Our starting design is an 86-residue minibinder that lays its second helix across a helical face of its target, ATP synthase subunit delta from Lewinellaceae.

Target sequence: MTNSRVASRYAQSLIELAQERNQLEEIKADVDTLLAMGKNREFALLLRSPVVPPSKKQAILTQLLEKAKADKLTRLYVKLLIDKGRETDMLGILREFHEQYKRLKHISTVTLTSAAPLSAATLEIIKQQLVSAGMTEDSIELHTQIDTSLIGGFILEFDGKVYDASVAHKLKNMQDELRKPNLYQNQLAS

Starting binder sequence: GPGEEAARKERDTQQGMAIAERLIRAHAEREGRRQGMSPEEIQDLVEDISIKVNLRILVAPNEGKDVDEALVAQFLADVVAIMAAQ

The predicted pose of the binder on its target:
């Protein structure tokens, strides 16, 4: 994070030019593609390599971006990063782009954890209820995860808050109330 | 031909970036003198302007614009104006 100011400036420059050209959504999609590539260890190592020459990094990234059908602005931006020696910071820059994009679009990020996968219809109802209640912005980026230890129900996390409506949570509270002097029930639970 | 035109556009882009480097540094140093900026602050300003101007230079041939000193100076003026409005 030593270059967070640099990441912010680079991300801002791309957002600004993309907006001027009416290409913000196209460039956002390309940024998401590059971030997904960044989950590959070999790709991340290439970006940070001190021994791979810039011309070789450029050739590899050009081929990858052409295969992904990335916009020309995205490809030229990557060229600029390599020319400035900022490709080692590329994934941090692109993550900052994603954060600036969400602020621009008033998108709330919500994590939902449940014991089993929820249907798309159920997820949409939950999103609508959060927006209706005024708990989030009008748009939600929903991240779902599975944790079978919840038994049932769900946990919502957003704006640094945790809302735990899981069955596992309710059973834990009941167990705490039942630990007071009833040794017989403790023996049965073992 | 297409290959000769591509080579010309690359040369013009490279020359444009060299021109931009000179103009940006001159601007940042004038601003630094006027505002009493430290050498580190001047370098940060150079970097900030450079990112924005160079991206515009790289895009310009795709928009059918020939990169020359007048266009580079216009891009610098535009970027400075945008940054002042922020």

Along that helix, binder Leu55, Leu58 and Val59 cover a hydrophobic patch that includes target Leu17, Leu76 and Leu80. Salt bridges flank it: binder Asp44 and Glu47 meet target arginines at one end, while binder Arg56 and Glu63 pair with target Glu20 and Arg21 at the other. All structures and binding outcomes here are computed predictions, not laboratory observations. Each variant is compared with its parent, the best design so far.

Problem: How does changing binder Leu55 to Ala alter the interaction with the target?

Solution: The predicted interaction is diminished. Leucine nestles among target Leu17, Leu73, Tyr77 and Leu80, whereas the alanine variant cannot be placed reliably. A methyl group is probably too small to fill this space, and Leu55 stays.

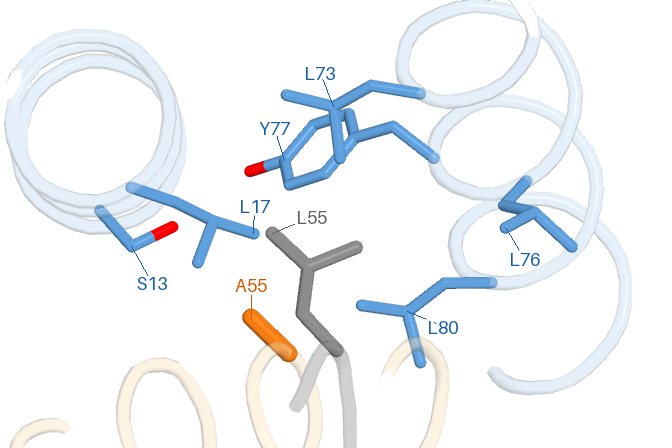
Binder Leu55 (gray) to Ala (orange), with target residues in blue, including Leu17, Leu73, Tyr77 and Leu80. These views use one predicted model apiece and draw its polar contacts as dashes; the text goes by what most predictions agree on, which may be fewer bonds.

Problem: Does Asn54 to Tyr improve binding?

Solution: No; predicted binding is neither better nor worse. Asparagine only grazes target Leu80 and Lys84, while tyrosine rests against both. Binder Ile51 also gains target Leu80, but binder Leu58 loses target Lys79. The parent stands.

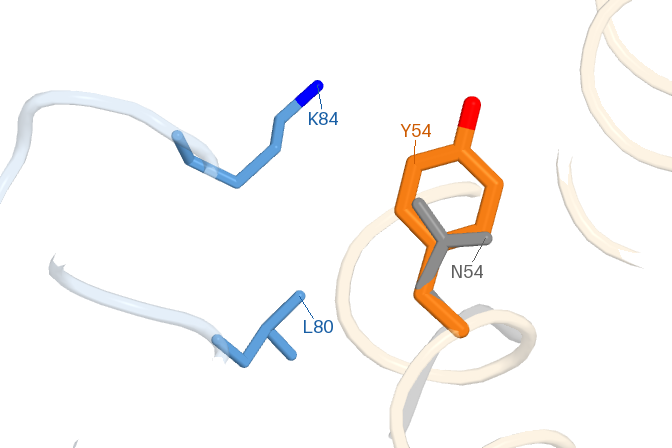
Binder Asn54 to Tyr, beside target Leu80 and Lys84.

Problem: How would you characterise the impact of Asp44 to Lys on the bound state?

Solution: The modelled bound state is destabilised. Aspartate forms salt bridges with target Arg5 and Arg9; with lysine, no dependable arrangement emerges. Reversing the charge likely turns attraction into repulsion, so Asp44 remains.

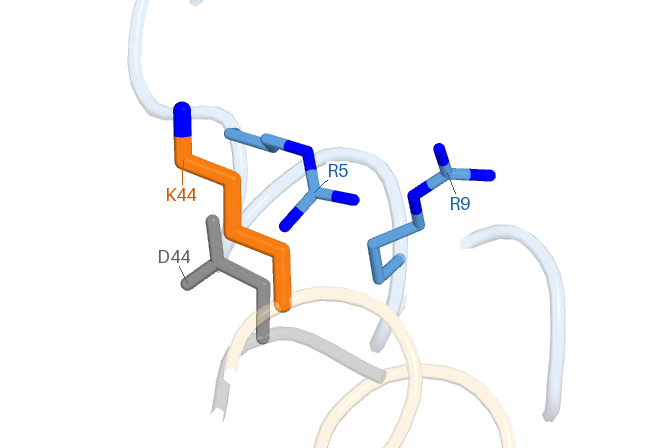
Binder Asp44 to Lys, beside target Arg5 and Arg9.

Problem: What does Val59 to Lys do to the interaction?

Solution: It leaves the predicted interaction about the same. Both side chains touch target Leu76, but lysine brings a positive charge near target Arg21, which loses its salt bridge to binder Glu63. New links elsewhere, including binder Glu10 to target Lys79, may compensate. Val59 is retained.

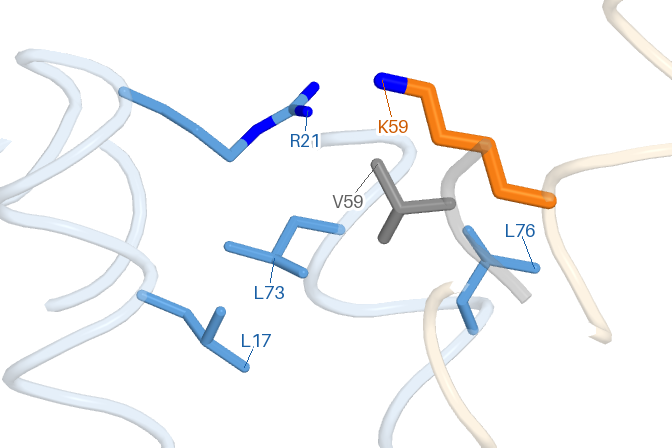
Binder Val59 to Lys, with target Leu17, Arg21, Leu73 and Leu76.

Problem: Is Arg56 to Lys an improvement?

Solution: No; binding is expected to be much the same. Lysine keeps the salt bridge to target Glu20, though it gives up arginine's contact with target Leu17. This suggests that the charge matters more than that packing. The parent is unchanged.

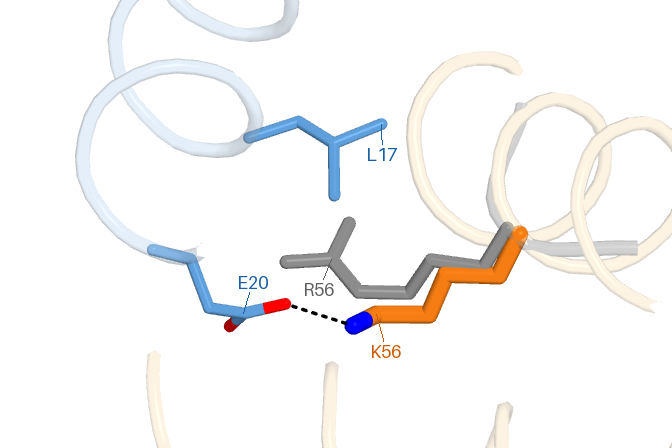
Binder Arg56 to Lys, beside target Leu17 and Glu20.

Problem: How does Leu58 to Met affect the bound state?

Solution: Its computed stability is essentially unaltered. Methionine lies against target Leu76, Lys79 and Leu80, just as leucine does. A flexible hydrophobic chain of similar size apparently offers no advantage, and the change is not kept.

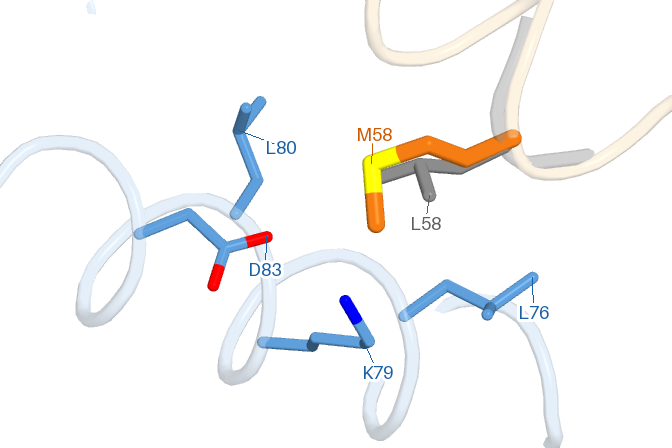
Binder Leu58 to Met, with target Leu76, Lys79, Leu80 and Asp83.

Problem: How does Glu47 to His alter the interaction?

Solution: The interaction is predicted to weaken. Glutamate makes a hydrogen bond to target Tyr10 and a salt bridge to target Arg86; histidine loses both and touches target Met1 instead. Removing an acid from this arginine-rich region is the likely cost. Glu47 stays.

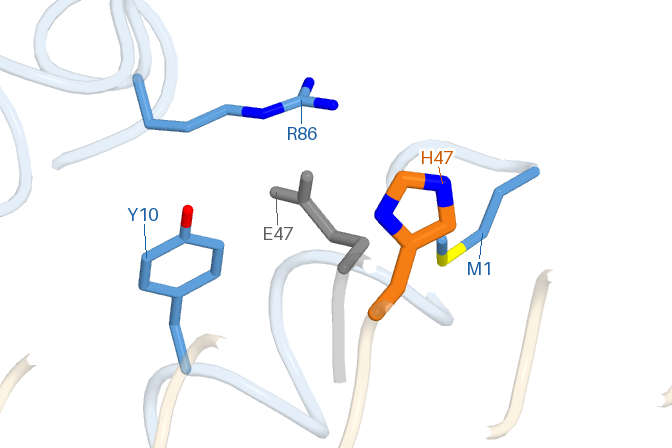
Binder Glu47 to His, with target Met1, Tyr10 and Arg86.

Problem: Does Arg56 to His represent an improvement in binding?

Solution: No, a large predicted regression. Arginine reaches target Leu17 and Glu20, but with histidine the binder's placement becomes uncertain. Since lysine is tolerated, histidine is plausibly too short and too seldom charged to sustain the salt bridge. Arg56 remains.

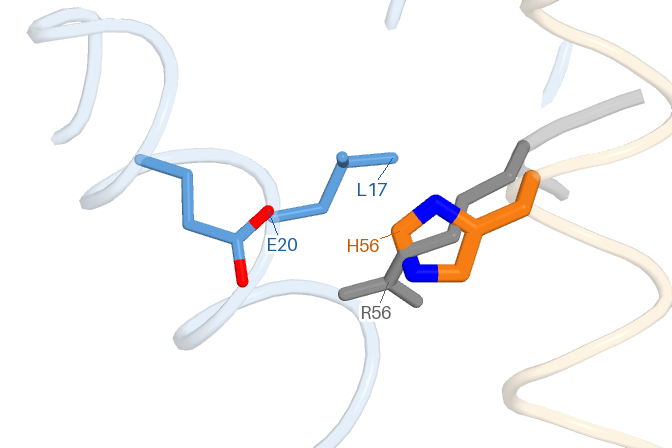
Binder Arg56 to His, beside target Leu17 and Glu20.

Problem: What is the impact of Leu55 to Trp on the bound state?

Solution: The modelled bound state is about as stable as before. Tryptophan keeps leucine's partners and adds target Leu14, while binder Lys52 loses target Ser13 and binder Arg56 loses target Leu17, among other shifts. Taken with the alanine result, this suggests that hydrophobic bulk is needed and leucine supplies enough. The parent stands.

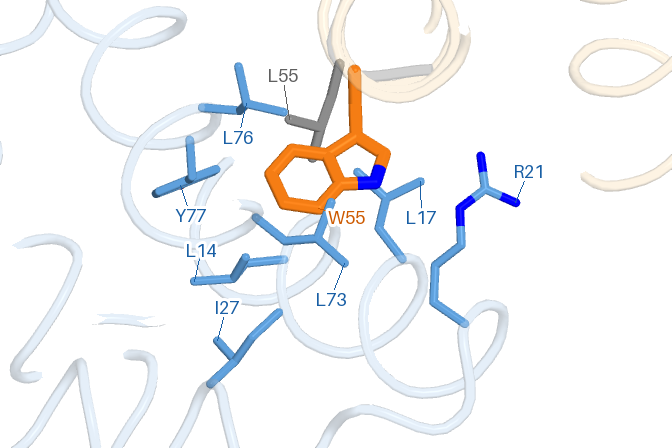
Binder Leu55 to Trp, among target residues including Leu14, Leu17, Leu73 and Tyr77.

Problem: How does Met17 to Tyr, on the binder's first helix, alter the interaction?

Solution: The predicted interaction is greatly enhanced. Methionine has no lasting contact with the target, whereas tyrosine settles against target Leu80, Asp83 and Lys84 and hydrogen-bonds to Asp83. A ring tipped with a hydroxyl seems well suited to this border between hydrophobic and charged surface. Elsewhere, binder Glu10 gains a salt bridge to target Lys79, although it also nears the like charge of target Asp83. This variant becomes the parent.

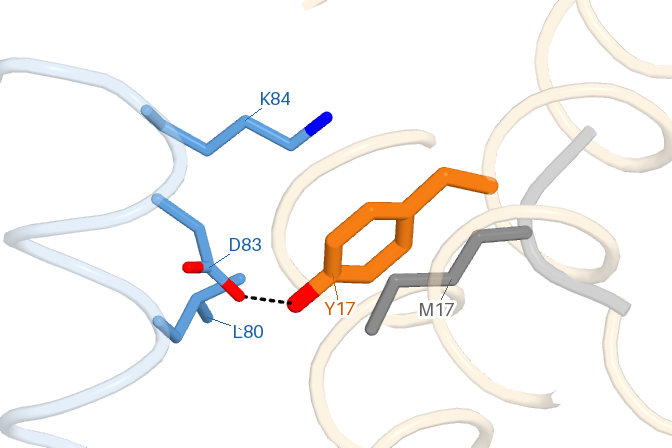
Binder Met17 to Tyr, with target Leu80, Asp83 and Lys84.

Problem: Does Tyr17 to Lys improve on this parent?

Solution: No, a regression in predicted binding. Lysine forms a salt bridge with target Asp83 but gives up the ring's packing against target Leu80, Asp83 and Lys84. A charge pair alone apparently cannot replace that broad contact, so Tyr17 is carried forward.

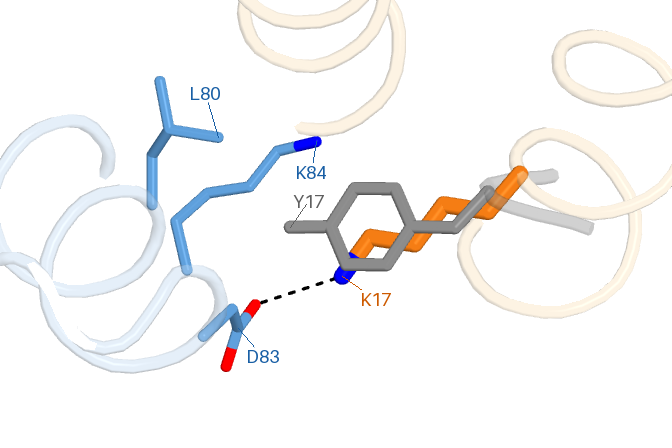
Binder Tyr17 to Lys, with target Leu80, Asp83 and Lys84.

Problem: How would you characterise the effect of Leu58 to Ile on the bound state?

Solution: The bound state is predicted to be strongly stabilised. Isoleucine meets the same target Leu76, Lys79 and Leu80 as leucine, while binder Glu47 loses a salt bridge that it makes to target Arg9 in the parent. The contacts therefore do not explain the gain. Branching nearer the backbone may give a fit that neither leucine nor methionine achieves. Ile58 joins Tyr17 in the new parent.

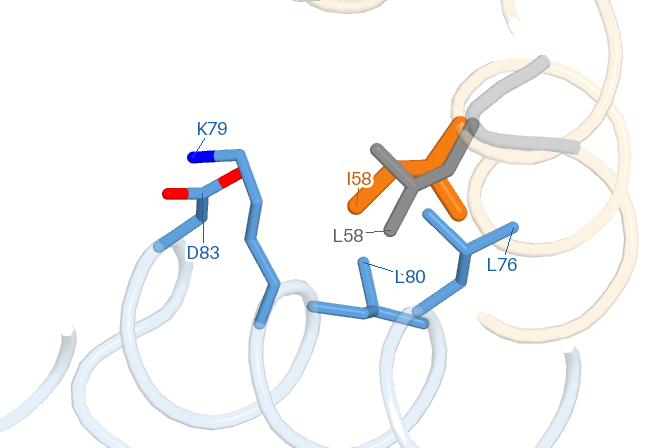
Binder Leu58 to Ile, with target Leu76, Lys79, Leu80 and Asp83.

Problem: What does Ile51 to Pro do to the interaction?

Solution: The computed interaction is enhanced. Proline, like isoleucine in this parent, sits against target Arg9 and Tyr10. Around it, binder Glu47 gains packing and a salt bridge with Arg9, binder Asp48 stops packing there, and binder Lys52 reaches target Gln12. Proline usually strains a helix, but here a small distortion may position its neighbours better. Pro51 is carried forward.

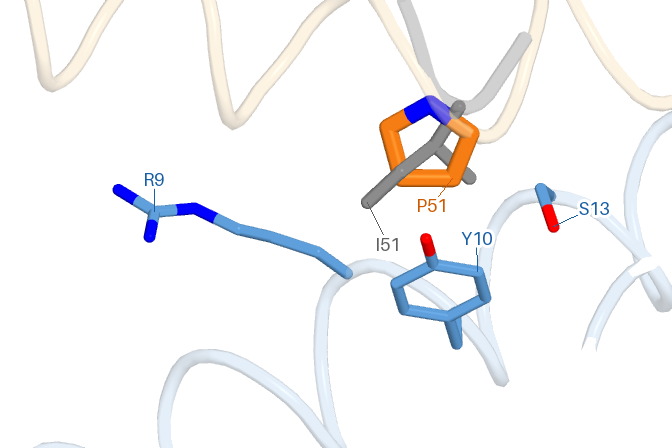
Binder Ile51 to Pro, with target Arg9, Tyr10 and Ser13.

Problem: Is Glu29 to Arg an improvement in binding?

Solution: No; predicted binding neither gains nor loses appreciably. Neither side chain at this first-helix position keeps contact with the target, which is presumably why reversing the charge matters so little. Glu29 stays.

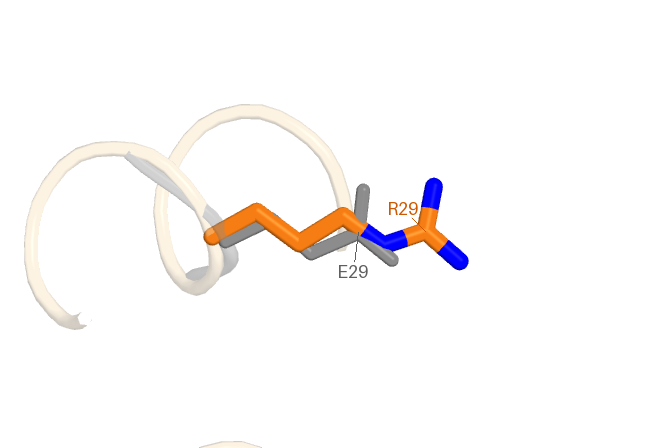
Binder Glu29 to Arg, with no target residue near enough to be drawn.

Problem: How does Glu47 to Asp affect the bound state?

Solution: Its predicted stability is about the same. Both acids lie against target Arg9 and form a salt bridge with it. Set beside the histidine variant, this suggests that negative charge counts for more than length. Glu47 is retained.

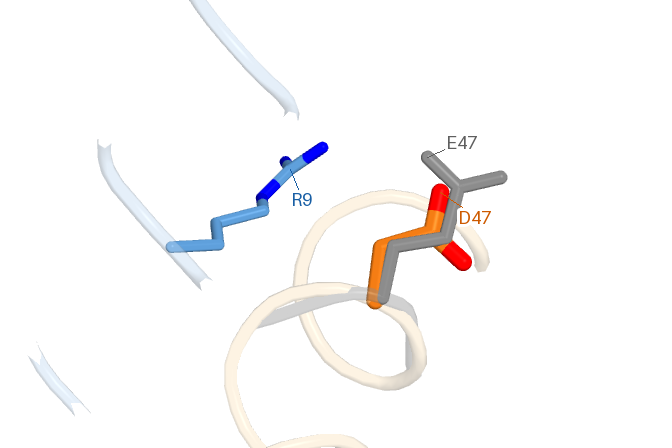
Binder Glu47 to Asp, beside target Arg9.

The best design overall combines Met17 to Tyr, Leu58 to Ile and Ile51 to Pro. It is predicted to bind far better than the starting design, and its interface is modelled with confidence.

Final binder sequence: GPGEEAARKERDTQQGYAIAERLIRAHAEREGRRQGMSPEEIQDLVEDISPKVNLRIIVAPNEGKDVDEALVAQFLADVVAIMAAQ

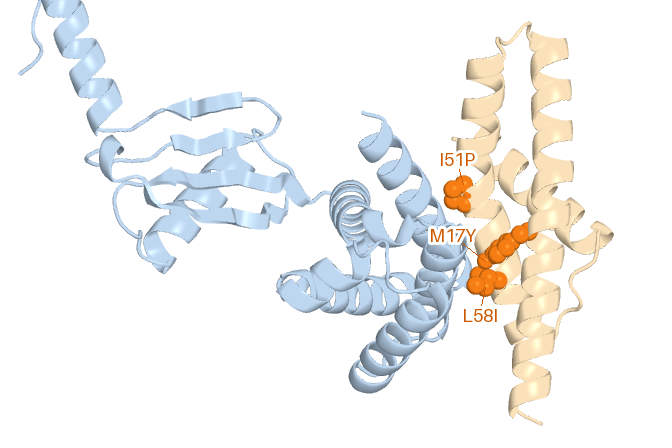
The whole final complex, with the target pale blue, the binder pale orange, and binder Tyr17, Pro51 and Ile58 as orange spheres.

What, then, does this target want from a binder? At the centre, the predictions favour hydrophobic side chains over target Leu17, Leu76, Tyr77 and Leu80: leucine or tryptophan at binder position 55, and isoleucine ahead of leucine or methionine at 58. They also favour tyrosine at binder position 17, where it both packs and hydrogen-bonds at target Asp83, and, in this helix, proline at 51 against target Arg9 and Tyr10.

Around that centre, they favour complementary charges: acids at binder positions 44 and 47 for the region around target Arg9, and arginine or lysine at 56 for target Glu20. The changes to avoid, on these predictions, are shrinking binder position 55 to alanine, reversing the charge at 44, putting histidine at 47 or 56, and trading the ring at 17 for lysine.